Scientist: Our target is an HU-family DNA-binding protein from Pseudomonas, and the chain here may be only one domain of it. The starting binder is an 87-residue minibinder.
Target sequence: MNKAQLIEQVAARAELSQAMAKKAVDAFIDGIKASLSTHTPVALVGFGRFETARRPARVGRDPRSGKPLKIPAAMTVKFRAGKAPKDAVRLNGEADAKTKPRK
Starting binder sequence: SRPKRKIKEIIRLLKKLLKSKKFSKEQKEMIRELIKEIEKNGKNPFVVFAQVLYLLLMLIFLSPKSRKVSRKALKKVVNLFEKFKSQ

Here is the predicted structure of the unmutated complex.
């Protein structure tokens, strides 16, 4: 699912115009991006948390030469799923015939 | 142009929602918890906007009874964010 498809789902489910749904989705995404660019986490209650993490510089090995290779420090983005999205994934798999009654 | 002023306006908007009879007790508690979070830790307007937009969308999806009130609040928050972004 891409951004345009998400906007269509928001418009349909929330009974919003496409224009308003786009503005809301854009504002939400922009807010997350801008917060993360300043290394500020975004906690969404019942959904999860977006955060940054620092990976320190380290020395690895070039797989071609076997020589030491300097790998620079980097900032990364992580998403930590909360209970609701984890349950949604699990229950869709558990809604199948796997949940059989037993004697 | 002050981030502090925009955050106060959002808090006022959320407190106004608490006065509506269209929200359940559970929904009002979610709104109260967000207000407390913003008052305690809401120094970054981008975080505040994202959290508030998420709450309002969730209220729109979960409750037909409060949908009109929540949509009206959502439009106000989007407009506030666009003004903040243009500065």
């Amino acid at each position: 699912m891409n951004k345009a498809q998400l906007i269509e789902q928001v418009a349909a489910r929330a009974e919003l115009s496409q224009a308003m749904a786009k503005k809301a989705v854009d504002a939400f995404i922009d807010g997350i991006k801008a917060s993360l660019s300043t290394h500020t986490p975004v906690a969404l209650v019942g959904f999860g948390r977006f955060e940054t993490a620092r990976r320190p510089a380290r020395v690895g090995r070039d797989p071609r030469s076997g020589k030491p290779l300097k790998i620079p420090a980097a900032m990364t983005v992580k998403f930590r799923a909360g209970k609701a999205p984890k349950d949604a994934v699990r229950l869709n798999g558990e809604a199948d015939a796997k949940t059989k009654p037993r004697k | 142009s002050r981030p502090k002023r925009k955050i106060k306006e959002i808090i006022r908007l959320l407190k106004k929602l608490l006065k509506s009879k269209k929200f359940s007790k559970e929904q009002k508690e979610m709104i109260r918890e967000l207000i407390k979070e913003i008052e305690k830790n809401g120094k970054n307007p981008f975080v505040v906007f994202a959290q508030v937009l998420y709450l309002l969308l969730m209220l729109i999806f979960l409750s037909p009874k409060s949908r009109k009130v929540s949509r009206k609040a959502l439009k106000k928050v989007v407009n506030l964010f666009e003004k903040f972004k243009s500065q």
Where on the target does the binder sit?

Colleague: On a largely nonpolar site. Target helices supply Val10, Ala14, Met20, Ala24, Ala27, Phe28 and Gly31, and strands add Val42, Leu44 and Phe47. Charge is there too: Arg13 and Lys23 are positive, Glu15 and Asp30 negative. The binder covers this mainly with helices 3 and 4. Every structure and outcome we discuss is a model's computed opinion of the interface, and none is a laboratory measurement.

Scientist: In the starting design, which is the current lead, binder Leu53 in helix 3 packs against target Ala27 and Phe28. Does L53H make this a weaker binder of the target?

Colleague: No, predicted binding is essentially unchanged, so the lead stays as it is. His53 rests on Ala24 and Ala27 instead of reaching Phe28. It probably gets by because its ring still covers the small alanines.

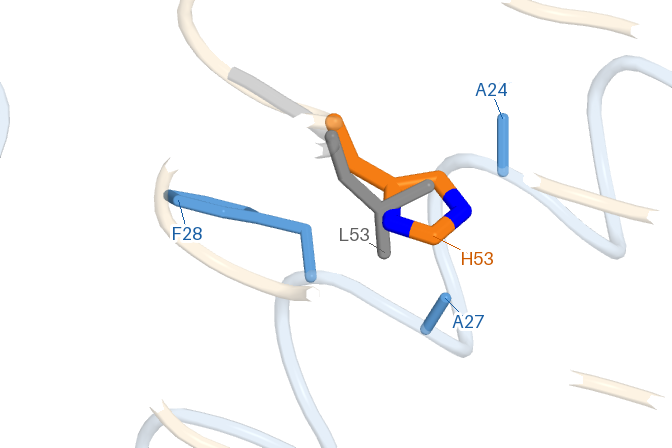
Close-up of L53H beside target Ala24, Ala27 and Phe28, with the old side chain gray, the new one orange and the target's residues blue. Here and below, any dashes link polar atoms that lie close in one sampled model; a bond that most other predictions lack is treated as absent in the text.

Scientist: Binder Ala50, also in helix 3, lies against target Phe28. Characterise the effect of A50W on binding.

Colleague: Unfavourable: binding is predicted to suffer, and Ala50 stays. The model can't place Trp50 with confidence, so there are no new contacts to read. Size is the likely problem, since a small side chain gives way to the largest one.

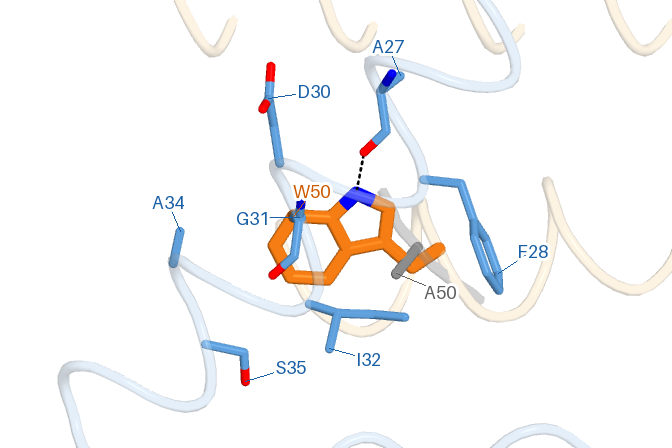
Close-up of A50W with target residues including Phe28, Gly31 and Ser35.

Scientist: The next mutant pairs L13F with R71Q. Leu13, in helix 1, has no steady target contact. Arg71, in helix 4, forms a salt bridge with target Glu15, hydrogen-bonds to the backbone of Ala14 and packs on Leu16. Does the double mutant bind more tightly than the current lead?

Colleague: No, the prediction is essentially level, and the lead is kept. Phe13 still touches nothing steadily. Gln71 keeps the hydrogen bond to the Ala14 backbone but, being uncharged, loses the salt bridge. That loss seems affordable here, perhaps because the polar contact survives.

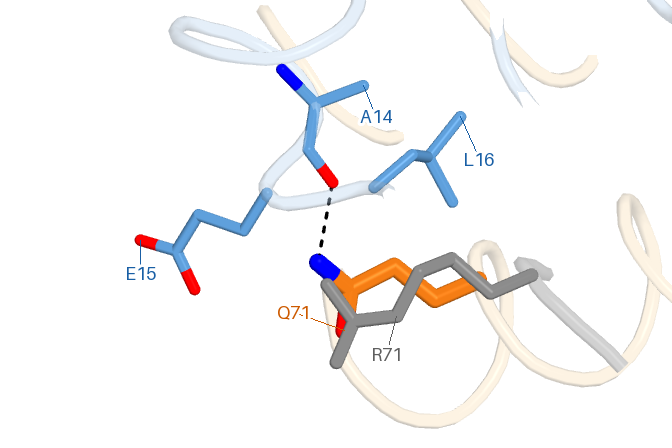
Close-up of R71Q with target Ala14, Glu15 and Leu16.

Scientist: Binder Phe61, in helix 3, packs on target Val10 and Arg13. Say we engineer F61Y. Gain, loss, or no real change?

Colleague: No real change is predicted, and Phe61 remains in the lead. Tyr61 still packs on Arg13, and its backbone now hydrogen-bonds to that residue, while the Val10 contact goes. Keeping an aromatic ring may explain the tie.

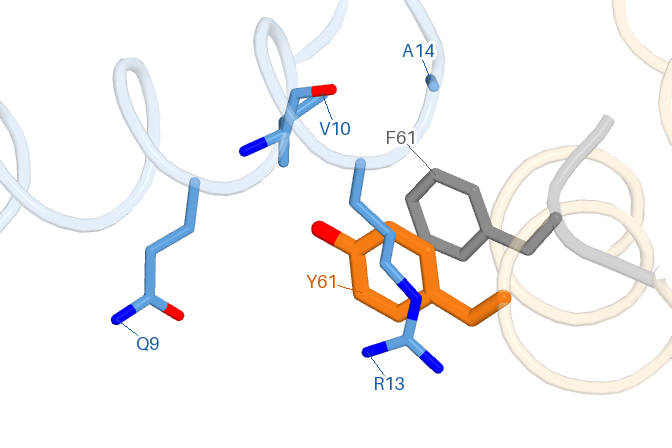
Close-up of F61Y with target Gln9, Val10, Arg13 and Ala14.

Scientist: Now a triple mutant: F46Y, L53I and E82Q. Phe46 packs on target Gly31, Ala34 and Ser35, Leu53 on Ala27 and Phe28, and Glu82, in helix 4, has no steady contact. Do these substitutions hurt binding?

Colleague: No, they are predicted to help, and all three go into the lead. Tyr46 keeps Gly31 and Ala34, Ile53 keeps Ala27, and Gln82 comes loosely near Lys23. The listed contacts shrink if anything, so they don't explain the gain, and nothing here separates the three.

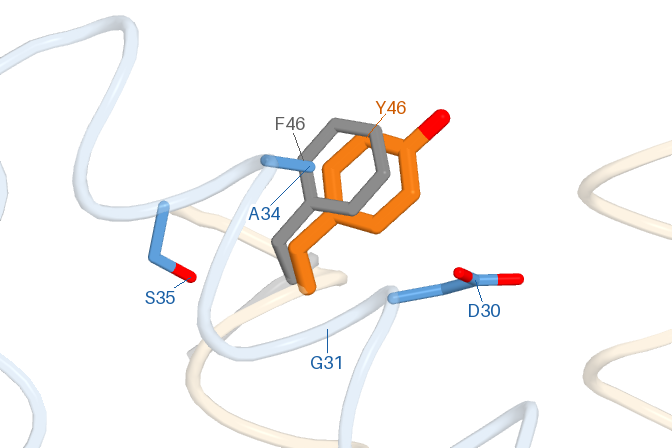
Close-up of F46Y with target Asp30, Gly31, Ala34 and Ser35.

Scientist: On that new lead, take N44S with A50Y. Asn44, in a loop, packs on and hydrogen-bonds to target Thr40. Ala50 touches Phe28 and Gly31. Does the pair make a weaker binder?

Colleague: Yes, far weaker by prediction, so neither is kept. The model is unsure where either new side chain goes. Tyr50 again puts a bulky ring where alanine sat, which probably contributes, but the share owed to N44S is unknown.

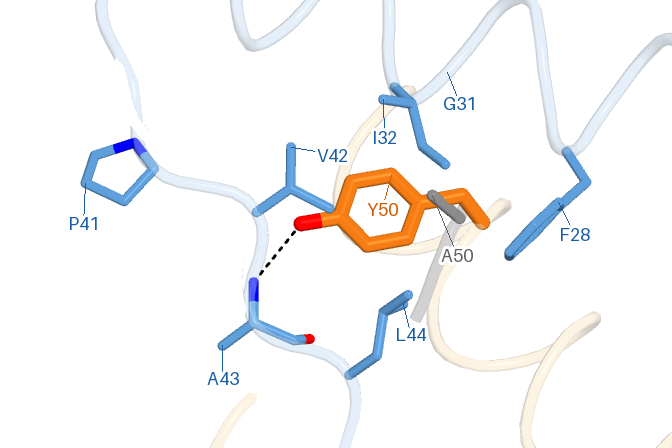
Close-up of A50Y with target residues including Phe28, Gly31, Val42 and Leu44.

Scientist: Binder Phe81, in helix 4, packs on target Ala27 and Asp30. Characterise the effect of F81Y.

Colleague: Favourable: binding is predicted to improve, and Tyr81 joins the lead. It keeps both contacts and adds a hydrogen bond to Asp30. The likely reason is the added hydroxyl, which gives the ring a polar group beside an acidic residue.

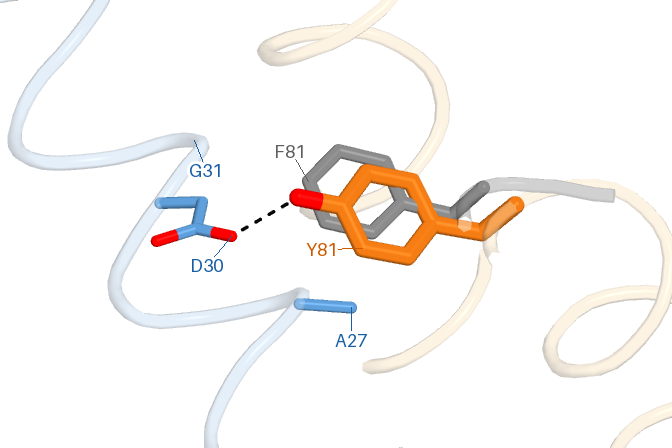
Close-up of F81Y with target Ala27, Asp30 and Gly31.

Scientist: With Tyr81 in place, consider M30H plus Y81W. Met30, in helix 2, packs on target Val45, and Tyr81 holds Ala27 and Asp30 as you describe. Does this variant bind more tightly than the current lead?

Colleague: No; binding is predicted to be weaker, and both are dropped. His30 still packs on Val45. Trp81 stays on Ala27 but loses Asp30, hydrogen bond included. That loss may well matter, though the two substitutions aren't tested apart.

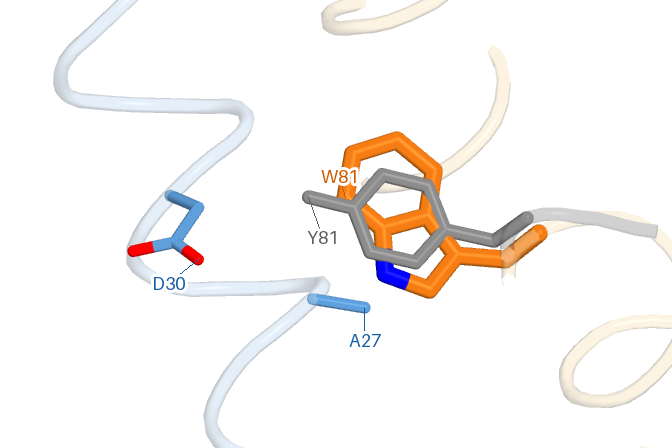
Close-up of Y81W with target Ala27 and Asp30.

Scientist: Back to binder Phe61, which in this lead packs on target Val10, Arg13 and Ala14. Gain, loss, or no real change from F61M?

Colleague: No real change in the prediction, so Phe61 stays. Met61 still reaches Val10 and Arg13 and gives up only Ala14. Methionine is also large and nonpolar, which probably lets it stand in for the ring.

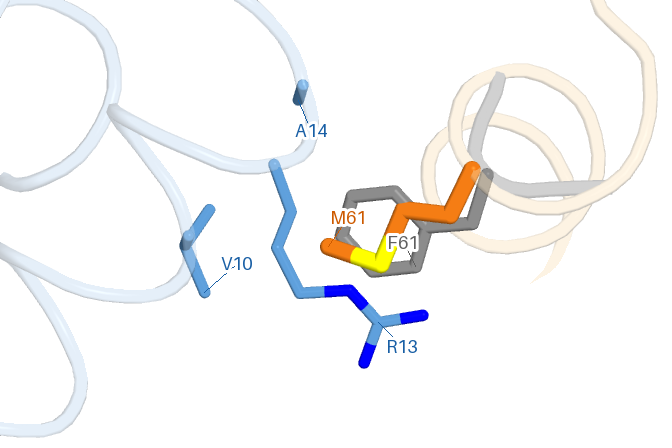
Close-up of F61M with target Val10, Arg13 and Ala14.

Scientist: Tyr46, carried in from the triple mutant, now packs on target Ala34. Does Y46F hurt binding?

Colleague: No, it is predicted to help, and Phe46 returns to the lead. This is a lone substitution, so the gain belongs to it. The contact with Ala34 is the same, so the contacts don't show why. Perhaps a purely nonpolar ring suits the alanine better than one carrying a hydroxyl.

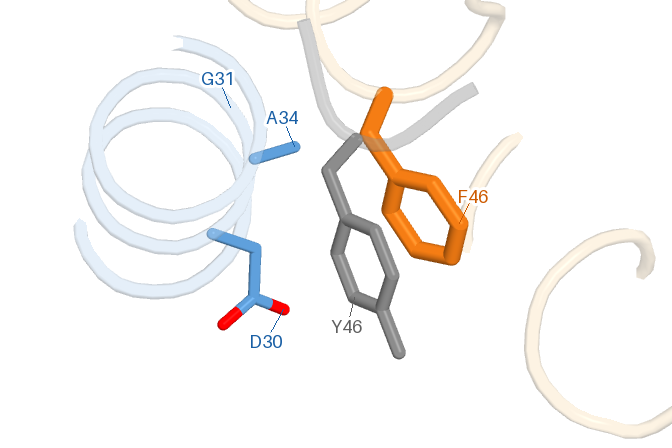
Close-up of Y46F with target Asp30, Gly31 and Ala34.

Scientist: Next, K22M, F46Y and R71M together. Lys22, in a loop, has no steady contact. Phe46 packs on target Ala34. Arg71 bridges to Glu15, hydrogen-bonds to the Ala14 backbone and packs on Leu16. Is the result a weaker binder?

Colleague: Yes, weaker by prediction, and the lead stands. F46Y simply undoes the previous gain, so it probably accounts for part of the drop. Met71 keeps Leu16 but, with no charge or hydrogen-bonding group, loses both polar links. Met22 touches nothing steadily.

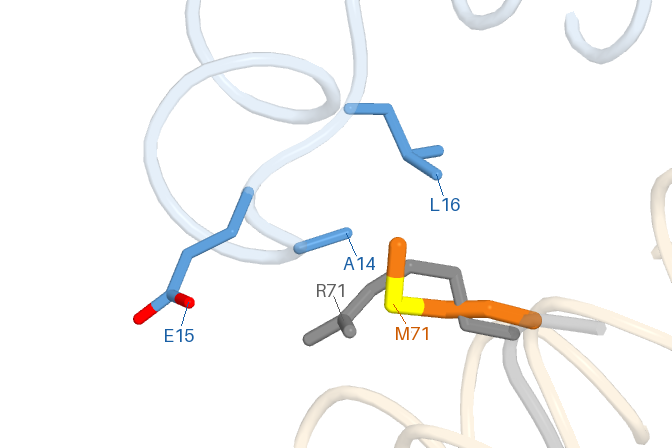
Close-up of R71M with target Ala14, Glu15 and Leu16.

Scientist: What about E37D with R71Q? Glu37, in helix 2, packs on target Ala43 and forms a salt bridge with the binder's own Arg49. Arg71 has the same contacts as before. Characterise the effect.

Colleague: Unfavourable: binding is predicted to suffer, and neither is kept. Asp37 loses its steady target contact, possibly because its side chain is shorter. Gln71 hydrogen-bonds to the backbone of Ala14 and Glu15 but can't form the salt bridge. The pair can't be untangled, though R71Q came out level alongside L13F.

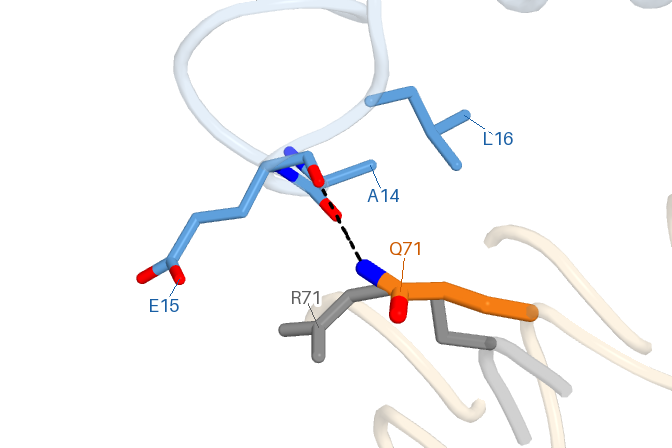
Close-up of R71Q, from the mutant that also carries E37D, with target Ala14, Glu15 and Leu16.

Scientist: Binder Tyr54, in helix 3, packs on target Phe28, Leu44 and Phe47. Does the Y54F variant bind more tightly than the current lead?

Colleague: No, predicted binding is essentially unchanged, and Tyr54 stays. Phe54 touches the same three residues. The ring probably does the work there, with the hydroxyl adding little.

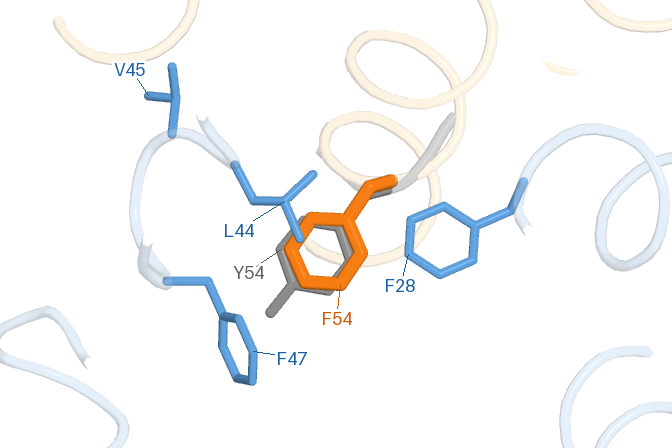
Close-up of Y54F with target Phe28, Leu44, Val45 and Phe47.

Scientist: Now V47A with M58R, both in helix 3. Val47 packs on target Ala34, Ser35 and Val42, while Met58 has no steady contact. Gain, loss, or no real change?

Colleague: A gain is predicted, and both enter the lead. Ala47, being smaller, makes only loose contacts around Ser35 and Val42. Arg58 hydrogen-bonds to the backbone of Val45, and the unchanged Asn44 now hydrogen-bonds to Thr38 as well as Thr40. The new polar contacts are a plausible source of the gain, but the two substitutions arrive together.

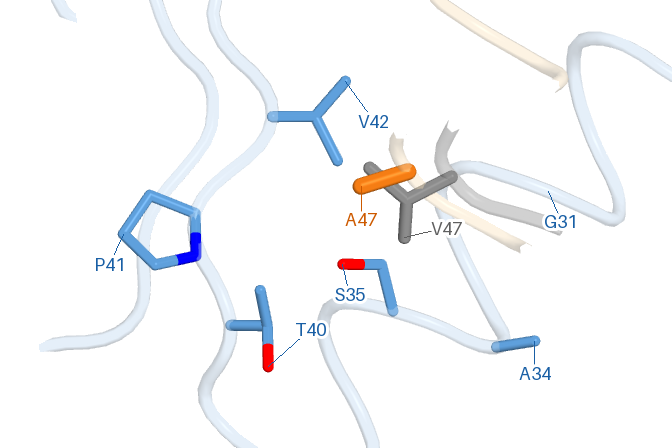
Close-up of V47A with target residues including Ala34, Ser35, Thr40 and Val42.

Scientist: Ala50 still packs on target Phe28 and Gly31. Does A50F, on its own, hurt binding?

Colleague: Yes, it is predicted to hurt badly, and Ala50 stays. Phe50 has no reliable placement in the model. Phenylalanine has no hydroxyl, so polarity can't be the whole trouble at this position, and bulk is the likelier cause.

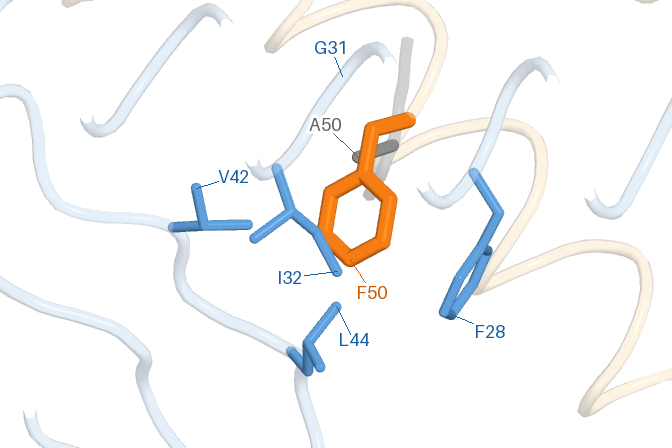
Close-up of A50F with target Phe28, Gly31, Ile32, Val42 and Leu44.

Scientist: The lead has changed since Y54F was tried, though Tyr54 still packs on target Phe28, Leu44 and Phe47. Does Y54F make this version a weaker binder?

Colleague: No, the prediction is again unchanged, and the lead keeps Tyr54. Phe54 holds all three contacts, which fits the idea that the ring matters more than the hydroxyl.

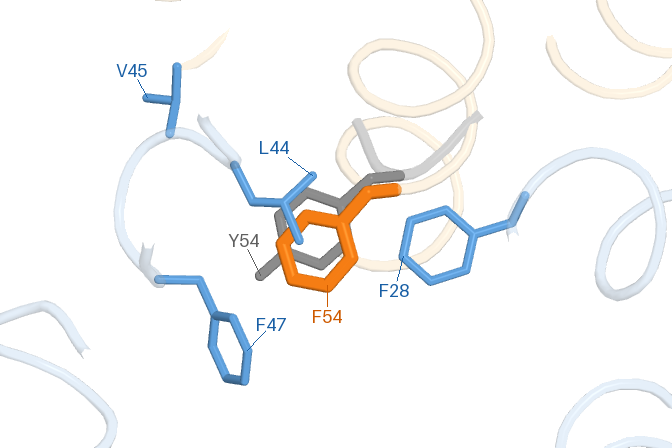
Close-up of Y54F in the lead carrying V47A and M58R, with target Phe28, Leu44, Val45 and Phe47.

Scientist: And Y54F combined with R71Q? Tyr54 has those same contacts, and Arg71 has its salt bridge to target Glu15, its hydrogen bond to the Ala14 backbone and its packing on Leu16. Characterise the effect.

Colleague: Neutral: predicted binding is essentially unaltered, so the lead is kept. Phe54 packs as Tyr54 does. Gln71 keeps Leu16 and hydrogen-bonds to the backbone of Ala14 and Glu15, which may make up for the lost charge pairing.

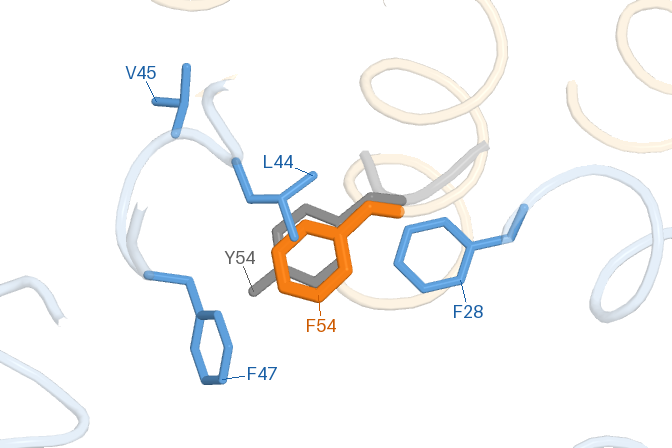
Close-up of Y54F, from the mutant that also carries R71Q, with target Phe28, Leu44, Val45 and Phe47.

Scientist: Take L57R, F61K and K85R together. Leu57 only grazes target Val10, Phe61 packs on Val10, Arg13 and Ala14, and Lys85, in helix 4, forms a salt bridge with Asp30. Does this variant bind more tightly than the current lead?

Colleague: No; binding is predicted to be far weaker, and none is kept. Arg85 preserves the salt bridge, and Arg57 packs on Val10. Lys61 keeps only Arg13, placing one positive charge near another. That repulsion is a likely contributor, though the three aren't separated.

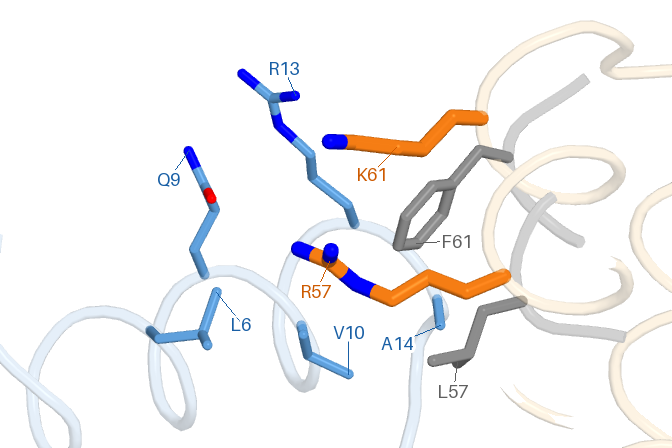
Close-up of F61K and L57R with target Leu6, Gln9, Val10, Arg13 and Ala14.

Scientist: So which design is the overall best, and how does it differ from the start?

Colleague: It is the lead that includes V47A and M58R. It also carries L53I, E82Q and F81Y, while position 46 is back to phenylalanine. It is predicted to bind far better than the starting design, with a confidently modelled interface.
Final binder sequence: SRPKRKIKEIIRLLKKLLKSKKFSKEQKEMIRELIKEIEKNGKNPFAVFAQVIYLLLRLIFLSPKSRKVSRKALKKVVNLYQKFKSQ

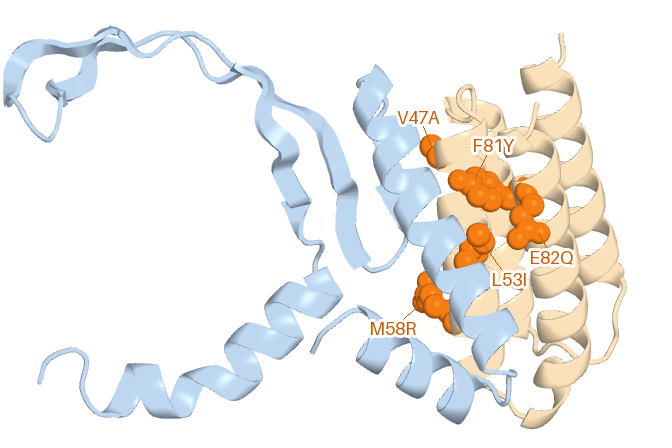
The whole final complex, with the target pale blue, the binder pale orange and the side chains that differ from the start shown as orange spheres.

Scientist: What does this target want from a binder?

Colleague: The predictions favor a nonpolar core on helix 3 with polar contacts around it. Position 50 gives the firmest lesson: keep it small against Phe28 and Gly31. Tryptophan and phenylalanine each lose on their own, and tyrosine loses in a pair.

Position 54 wants an aromatic ring against Phe28, Leu44 and Phe47, and tyrosine and phenylalanine serve equally. Position 46 favors phenylalanine over tyrosine when that swap is made alone, although F46Y also sits in one improving trio. Position 61 accepts phenylalanine, tyrosine or methionine near Val10 and Arg13. Lysine appears there only in a badly losing trio, so avoiding positive charge beside Arg13 is sensible but not proven.

Scientist: And the polar positions?

Colleague: At 81, tyrosine beats phenylalanine in a clean comparison. Its hydrogen bond to Asp30 is the likely reason, though that bond isn't among the final model's steady contacts. Lys85 still pairs with Asp30 there. At 71, arginine or glutamine can reach the Ala14 backbone. Glutamine comes out level in two pairs and worse in one, and methionine appears only in a losing trio, so a polar side chain looks the safer choice. Arg58, reaching the Val45 backbone, and Asn44, reaching Thr38 and Thr40, are worth keeping, but Arg58's own share of the gain is untested without V47A.